# Reading the interface between a minibinder and UPF0102 protein A2620_03325

## The surface being covered

The target is UPF0102 protein A2620_03325, from an unclassified member of the Acidobacteriota, and the binder is an 85-residue minibinder. Every structure and every binding outcome below was computed by a model, not measured at the bench.

Target sequence: MAPEAAGEAEARRETGVRGETYAYWYLRRQGYTIVRRNYRTPHRRGEIDLIGWDGPVLAFVEVKTRTTATGGPPERAVDAAKQQELVGMARDYLARRQLADVPTRFDVLALEAKAGAAPRVRLHKGAFGGG

Starting binder sequence: MKKISFSKEGLEFAESKEEALDFLDKAFASGNEGIRKLISNVNPLLDDEDEIIAFALFIKKNKIYSLEDLKEKHPEVYEEIIKRQ

Here is the predicted structure of the unmutated complex.
Amino acid sequence: MAPEAAGEAEARRETGVRGETYAYWYLRRQGYTIVRRNYRTPHRRGEIDLIGWDGPVLAFVEVKTRTTATGGPPERAVDAAKQQELVGMARDYLARRQLADVPTRFDVLALEAKAGAAPRVRLHKGAFGGG
Amino acid sequence: MKKISFSKEGLEFAESKEEALDFLDKAFASGNEGIRKLISNVNPLLDDEDEIIAFALFIKKNKIYSLEDLKEKHPEVYEEIIKRQ
Repeated sequence: MAPEAAGEAEARRETGVRGETYAYWYLRRQGYTIVRRNYRTPHRRGEIDLIGWDGPVLAFVEVKTRTTATGGPPERAVDAAKQQELVGMARDYLARRQLADVPTRFDVLALEAKAGAAPRVRLHKGAFGGG
Repeated sequence: MKKISFSKEGLEFAESKEEALDFLDKAFASGNEGIRKLISNVNPLLDDEDEIIAFALFIKKNKIYSLEDLKEKHPEVYEEIIKRQ
């Protein structure tokens, strides 16, 4: 009979755990109140992975996943084009929800999957500026 | 884990996701620390998004603005949530 650890690893793969779903629960455990997942607008082609309140601050979160067994280079920063996209979508969200003058922040949550282990999480609060 | 039922008169229609999420945005934007603390302390104990939505609508409808309000006005709900620690 296979060891219990091997069976659980197979179950994790078989359930199709998604990085964004893991990030959602991770941020909740960190005290965020998530109000949107996969936020899109009709006028833009981009998507904000997660939007949530970290206390009084409205955080717009990009989730980055990396799956490497060999320990490749560190995760890359969010590139300038993606940053512009996220900033534009965040401004649309604030306008649509009439959230004038709330503190905002752009966060990056990096997940590094490793064979046979829980993902390593790095949360970068304020990873880039909206202004 | 057993889902918490918020089916007092104010929660029977907890399918209004947009209403709940709009309320959460407004509650956090308001500057009111009582309601922020209420939501921030309770939401991590809820099992899924449906419960988060139901709780938001429950506190909106019943005008609950703090953990003390919840404990005083709805002790059964308070106790069920606290059991999840």

The binder covers a mixed patch of the target. Strand residues Thr33, Ile34, Val35 and Trp53 offer a largely nonpolar floor. Helix residues Tyr24, Trp25, Arg28, Tyr93 and Arg97 add aromatic rings and positive charge, and loop residues such as Gly55, Pro56 and Leu99 complete the rim. The binder lays its helix 1 across much of this patch, while helix 2, the loop after it and the start of helix 3 sit near the target's Arg28. The starting design was the first baseline, and each step was compared with the baseline of its moment.

## The valine strand and the Arg28 corner

Step 1 combined L21F+N43R+L46F+E49R. In the baseline, the binder's Leu21 lay against the target's Val35 and Arg36, Asn43 and Leu46 each gave a backbone hydrogen bond to Arg28, and Glu49 only grazed Tyr24. The set was computed to be strongly unfavorable, so the baseline stayed. The new Arg43 did reach Gly31, Tyr32 and Thr33, and Arg49 covered Tyr24 and Trp25. A likely cost was the added positive charge, since Arg49 sat close to the target's own Arg37.

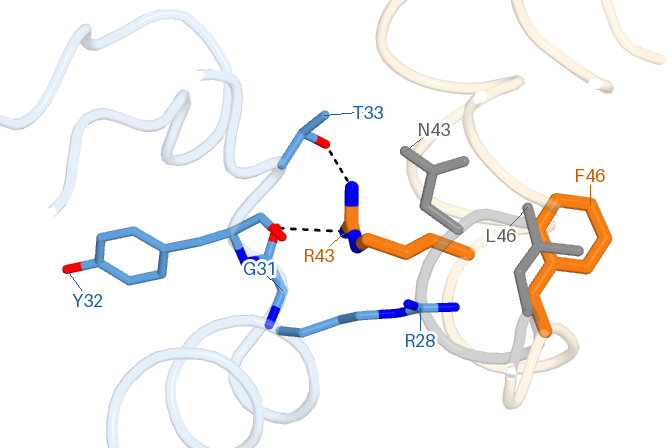
Close-up of N43R and L46F near the target's Arg28, Gly31, Tyr32 and Thr33, with the old side chains gray, the new ones orange and the target's residues blue. Here and below, any dashes link polar atoms that lie close in one sampled model; only those that persist from model to model count as bonds in the text.

Step 2 was R36K+E49L. The binder's Arg36, on helix 2, had rested on the target's Pro56, and Glu49 had little contact. Together the substitutions were computed to be unfavorable, and the baseline was kept. Lys36 lost its hold on the target, whereas Leu49 gained a backbone hydrogen bond to Tyr24 and contact with Val35. Elsewhere, the salt bridge from the binder's Asp22 to Arg97 disappeared, a loss of charge pairing that may have outweighed those gains.

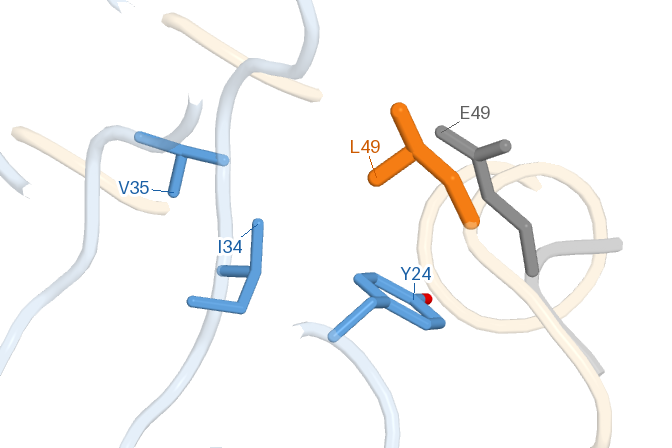
Close-up of E49L beside the target's Tyr24, Ile34 and Val35.

## Helix 1 across Trp53 and Tyr93

Step 3 paired L24I+D25S. Leu24 had covered Thr33 and Val35, while Asp25 had hydrogen-bonded to Trp53 and Tyr93 and touched Leu99. This pair was computed to be strongly unfavorable and was not carried forward. Ile24 made weaker contact with its strand, and Ser25 kept the hydrogen bond to Trp53 but not the one to Tyr93. Serine is shorter than aspartate and uncharged, which probably left this polar site less well served.

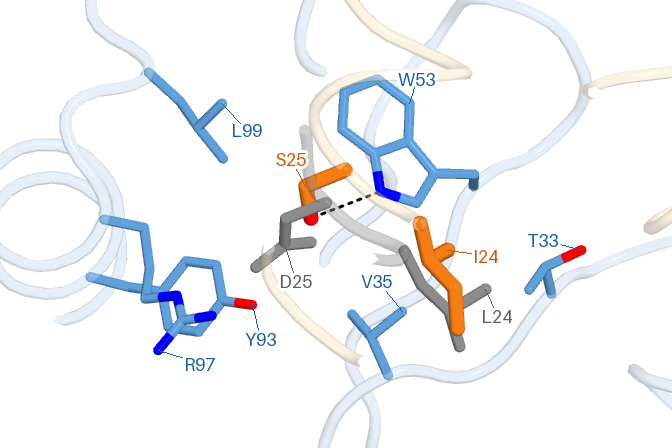
Close-up of L24I and D25S with the target's Thr33, Val35, Trp53, Tyr93, Arg97 and Leu99.

Step 4 tried L24I again, now with S7Q+D47A+I82M. Positions 7 and 82 had no steady contact with the target, and Asp47 only brushed Trp25 and Arg28. The result was computed to be neither favorable nor unfavorable, and the baseline stayed in place. Ile24 still covered Val35 but not Thr33. Since both residues are nonpolar and similar in size, the swap was probably tolerable, which shifts suspicion in step 3 toward D25S without proving it.

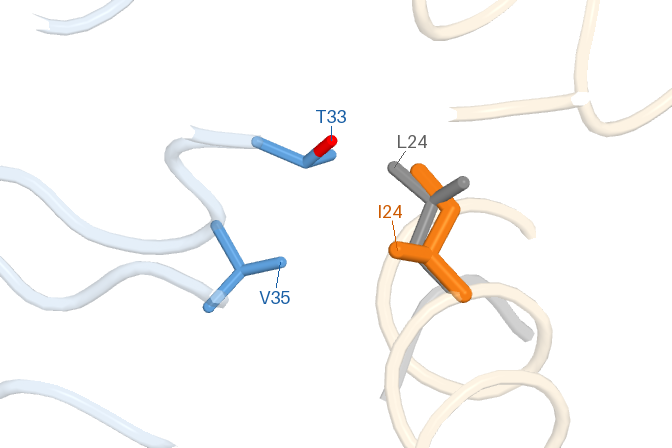
Close-up of L24I against the target's Thr33 and Val35.

Step 5 joined D25V+N43W, replacing the aspartate that bonded to Trp53 and Tyr93 and the asparagine whose backbone bonded to Arg28. Again the change was computed to be strongly unfavorable, leaving the baseline as it was. The model could not place this variant reliably, so its contacts cannot be read. One plausible factor is that valine's side chain cannot form the hydrogen bonds that aspartate made.

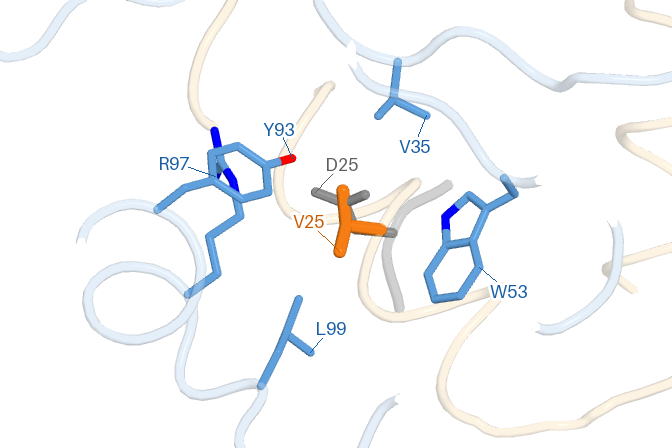
Close-up of D25V near the target's Val35, Trp53, Tyr93, Arg97 and Leu99.

Step 6 was L21Y+F28V+A29F+D47S. Three of these sites lie on helix 1: Leu21 against Val35 and Arg36, Phe28 against Thr33 and Trp53, and Ala29 against Trp53. The model computed the combination to be strongly unfavorable, and none of it was kept. No trustworthy placement emerged. The bulk of phenylalanine where a small alanine had met Trp53 may have caused crowding, though four simultaneous changes hide the culprit.

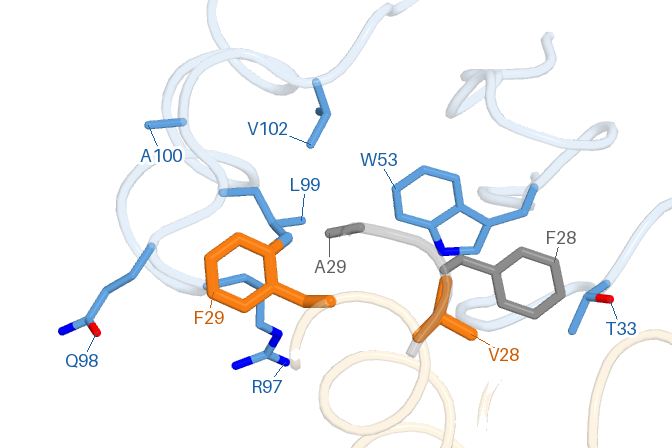
Close-up of F28V and A29F with the target's Thr33, Trp53, Arg97, Gln98, Leu99, Ala100 and Val102.

Step 7 made E18Y+A29P. Glu18 had formed salt bridges with the target's Arg36 and Arg97, and Ala29 had touched Trp53. This too was computed to be strongly unfavorable, and the baseline did not change. The predicted placement was unreliable. Proline commonly disrupts a helix, so A29P may have disturbed helix 1, while E18Y also removed a charge that matched two arginines.

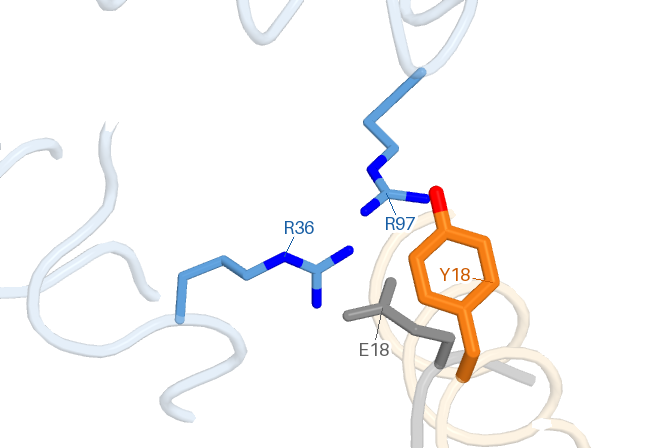
Close-up of E18Y, with the variant laid onto the earlier design's pose, near the target's Arg36 and Arg97.

## The turn facing Arg28

Step 8 brought in D25E+N43R+P44K+L46K. Besides Asp25 and its polar contacts, it altered three positions near the target's Arg28: Asn43 and Leu46, which bonded to it through their backbones, and Pro44, which was only just within reach. The outcome was computed to be strongly unfavorable, so these substitutions were dropped. The pose was too uncertain to interpret. Three new positive charges near an arginine would be expected to repel it.

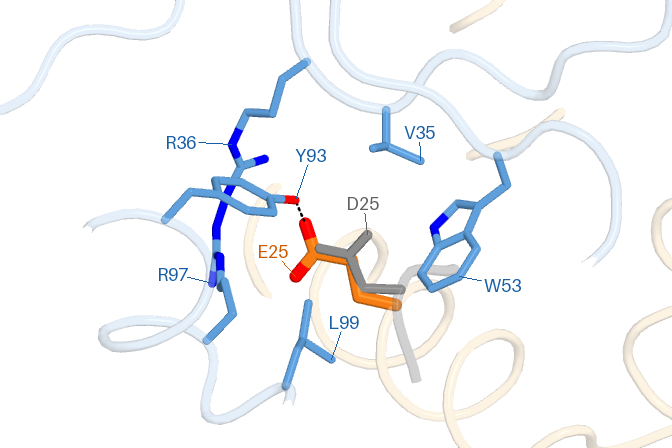
Close-up of D25E with the target's Val35, Arg36, Trp53, Tyr93, Arg97 and Leu99.

Step 9 returned to the turn with N43A+P44D, at the same backbone bond and the same marginal proline. The pair was computed to be strongly unfavorable, and the baseline held. Ala43 kept its backbone bond to Arg28, and Asp44 remained at the edge of contact. Farther away, Glu18 lost its salt bridge to the target's Arg36 and Asp25 its hydrogen bond to Tyr93. Those polar losses may have contributed, but the contacts at the two edited sites do not explain so large an effect.

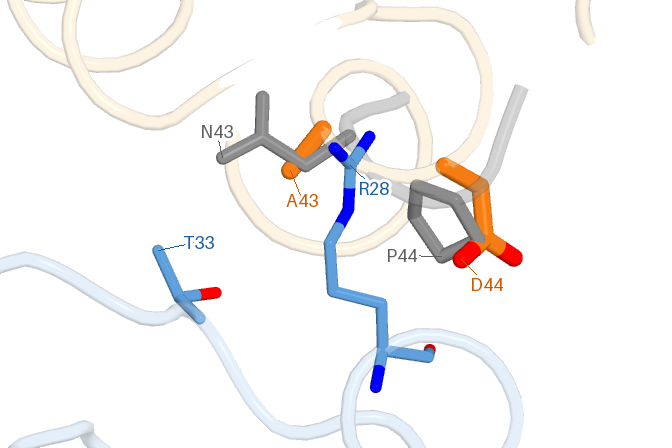
Close-up of N43A and P44D beside the target's Arg28 and Thr33.

## Acids and arginines

Step 10 changed four helix 1 residues at once, E18H+L21I+D22L+L24V. Glu18 and Asp22 had both formed salt bridges with the target's Arg97, Glu18 also paired with Arg36, and Leu21 and Leu24 had covered the strand around Val35. The set was computed to be strongly unfavorable, and the baseline remained. Ile21 and Val24 still met Val35, but His18 hardly reached Arg97 and Leu22 offered it only nonpolar contact. The loss of two acids facing arginine is the likeliest reason.

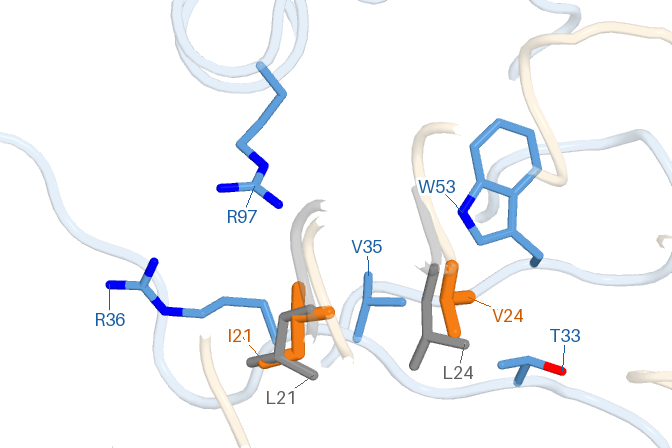
Close-up of L21I and L24V with the target's Thr33, Val35, Arg36, Trp53 and Arg97.

Step 11 was L21F+I52D. Leu21 had touched Val35 and the target's Arg36, and Ile52, on helix 3, had lain against Arg28. The pair was computed to be favorable, and both substitutions entered the new baseline. Phe21 kept Val35 but lost Arg36, and Ala29 lost its contact with Trp53. Asp52 formed a salt bridge with Arg28, and this pairing of opposite charges is a reasonable explanation, although neither substitution was tested alone.

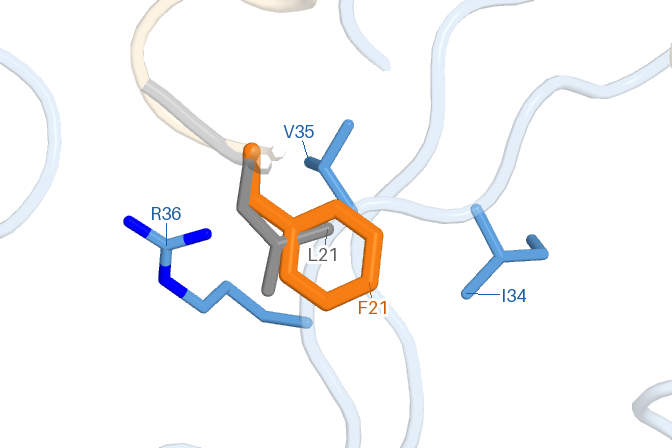
Close-up of L21F near the target's Ile34, Val35 and Arg36.

## Position 21 and its neighbors

Step 12 applied F21E+P44D to the updated baseline, where Phe21 lay on Val35 and Pro44 skirted Arg28. The combination was computed to be unfavorable and was set aside. Glu21 still touched Val35, and Asn43 gained a side-chain hydrogen bond to the backbone of Tyr32, yet the salt bridge from Glu18 to the target's Arg36 was lost. A charged side chain is probably a poorer partner for nonpolar Val35 than an aromatic ring.

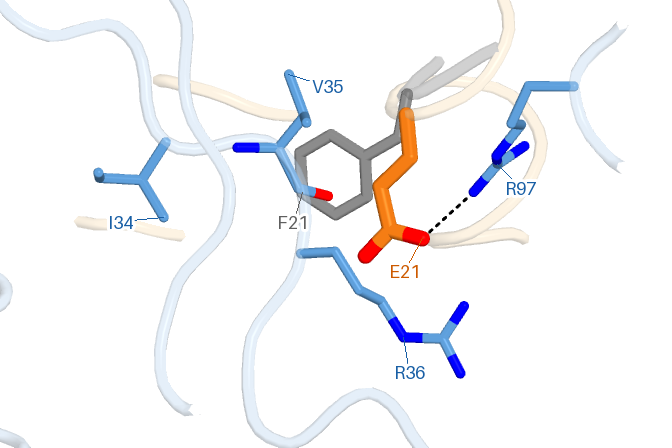
Close-up of F21E with the target's Ile34, Val35, Arg36 and Arg97.

Step 13 combined F21L+D25E+F28A+N43A. It altered the Val35 contact, the hydrogen bonds to Trp53 and Tyr93, the aromatic contact with Thr33 and Trp53, and the residue bonded through its backbone to Arg28. The model computed a strongly unfavorable effect, and the baseline was retained. It gave no dependable arrangement to inspect. F28A removed a large aromatic surface, which may have mattered, but the effects cannot be separated.

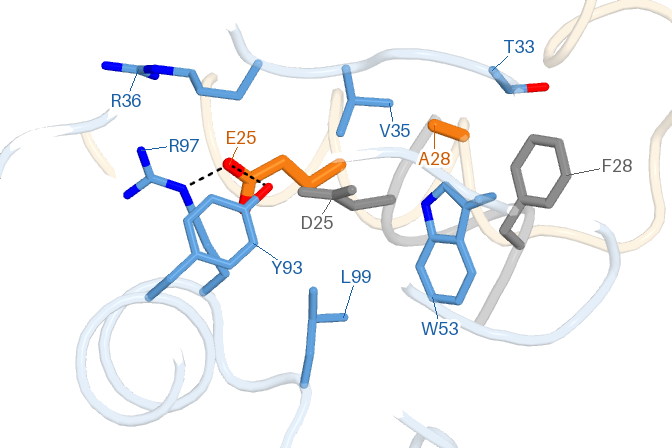
Close-up of D25E and F28A with the target's Thr33, Val35, Arg36, Trp53, Tyr93, Arg97 and Leu99.

Step 14 tested E18L+F21H, replacing the acid paired with the target's Arg36 and Arg97 and the ring on Val35. The change was computed to be unfavorable, and the baseline was not replaced. His21 stayed on Val35 and added a side-chain hydrogen bond to its backbone, whereas Leu18 made no steady contact. Leucine cannot form a salt bridge, so the loss at position 18 probably outweighed the gain at 21.

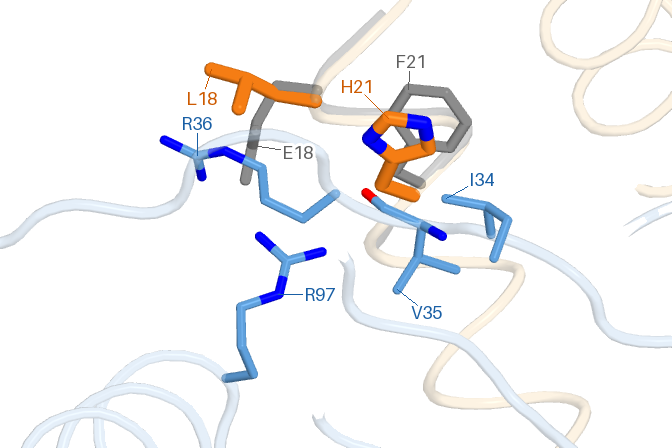
Close-up of E18L and F21H near the target's Ile34, Val35, Arg36 and Arg97.

Step 15 was F21L+I39P. Phe21 rested on Val35, while Ile39, on helix 2, had only slight contact with Thr33. Strongly unfavorable was the computed verdict, and neither substitution was kept. The variant's position on the target was not predicted with confidence. Leu21 had already served in the starting design, so proline's tendency to break helices is the more likely problem, though not a proven one.

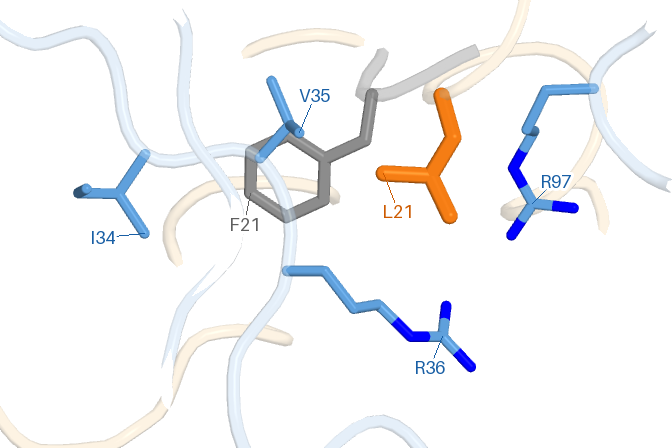
Close-up of F21L beside the target's Ile34, Val35, Arg36 and Arg97.

Step 16 made F21Y+F28I+L46K+D52S. Phe21 touched Val35, Phe28 touched Thr33 and Trp53, Leu46 bonded through its backbone to Arg28, and Asp52 held Arg28 in a salt bridge. The set was computed to be strongly unfavorable, and the baseline stood. Tyr21 and Ile28 kept their predecessors' contacts, and Lys46 gained some around Arg28 and Arg29. Ser52 kept only a hydrogen bond to Arg28. Removing a negative charge while adding a positive one beside these arginines is a likely cause.

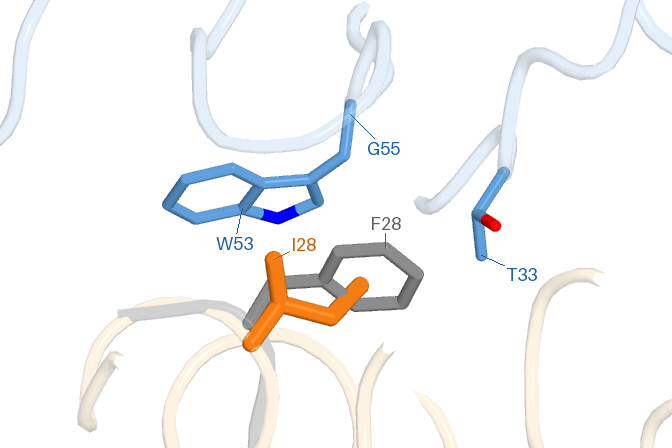
Close-up of F28I with the target's Thr33, Trp53 and Gly55.

## Position 28 between Thr33 and Trp53

Step 17 joined E18D+F28Y+D47A+D48G. Glu18 paired with the target's Arg36 and Arg97, Phe28 lay on Thr33 and Trp53, and Asp47 and Asp48 made only marginal contact with Trp25. Together they were computed to be favorable, and all four became part of the baseline. Asp18 kept the salt bridge to Arg97 but not the one to Arg36. Tyr28 retained the aromatic contact, reached Gly55 and added a hydrogen bond to Thr33. That extra polar contact may explain the gain, although the four changes were not separated.

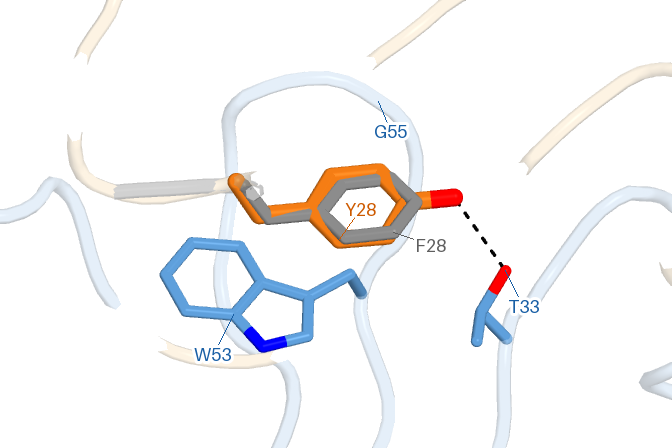
Close-up of F28Y with the target's Thr33, Trp53 and Gly55.

## Helix positions away from the target

Step 18 was K17P+I35L, on helices 1 and 2. Neither old residue had a steady contact with the target. The pair was computed to be essentially neutral, so the baseline was unchanged. The new residues made no steady contact either, which fits the small effect. Proline was evidently tolerated at position 17 in the model, though the contacts do not show why.

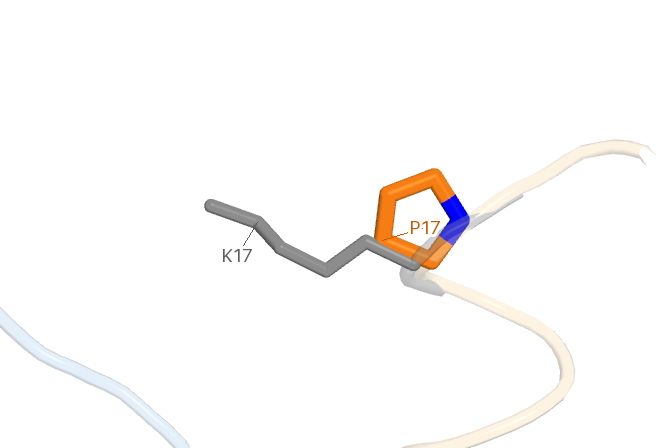
Close-up of K17P, where no target residue is close enough to be drawn.

## The resulting complex

The best design overall was the baseline set at step 17. It differs from the start by E18D, L21F, F28Y, D47A, D48G and I52D, and its interface was predicted with confidence.

Final binder sequence: MKKISFSKEGLEFAESKDEAFDFLDKAYASGNEGIRKLISNVNPLLAGEDEDIAFALFIKKNKIYSLEDLKEKHPEVYEEIIKRQ

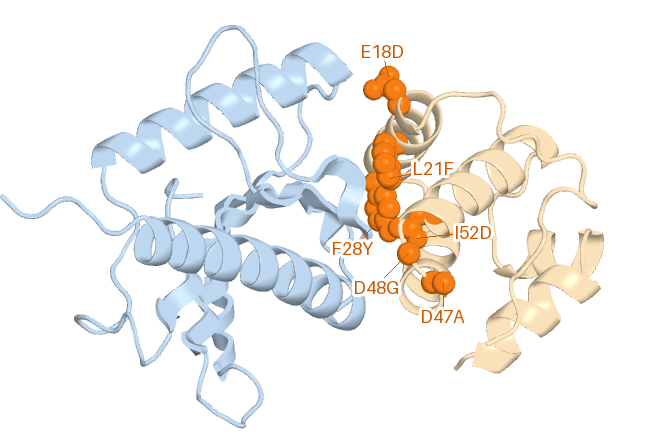
The whole final complex, with the target pale blue, the binder pale orange and the side chains that differ from the start shown as orange spheres.

## What this target wants from a binder

The predictions favor acids opposite the target's arginines. Asp18 pairs with Arg97 and Asp52 with Arg28, and every set that replaced the acid at 18 with a neutral residue or histidine, or Asp52 with serine, scored worse. Asp25 also looks valuable: it bonds to Trp53 and Tyr93 and, in the final model, pairs with Arg97. Serine, valine and glutamate there all appeared in strongly unfavorable sets, but never alone.

Along the strands, the predictions favor nonpolar or aromatic side chains. Position 28 seems to suit tyrosine, which combines a ring for Trp53 with a hydrogen bond to Thr33; the sets with valine, alanine or isoleucine there fared badly. Phenylalanine at 21 suits Val35, but it appeared in both a favorable and an unfavorable set, so its own share is unknown. Position 24 accepted isoleucine in place of leucine with little change.

Near Arg28, the backbone bonds from Asn43 and Leu46 are worth preserving. Extra lysine or arginine in this region is best avoided, as is proline at helix positions 29 and 39, with the caution that each of these came bundled with other substitutions.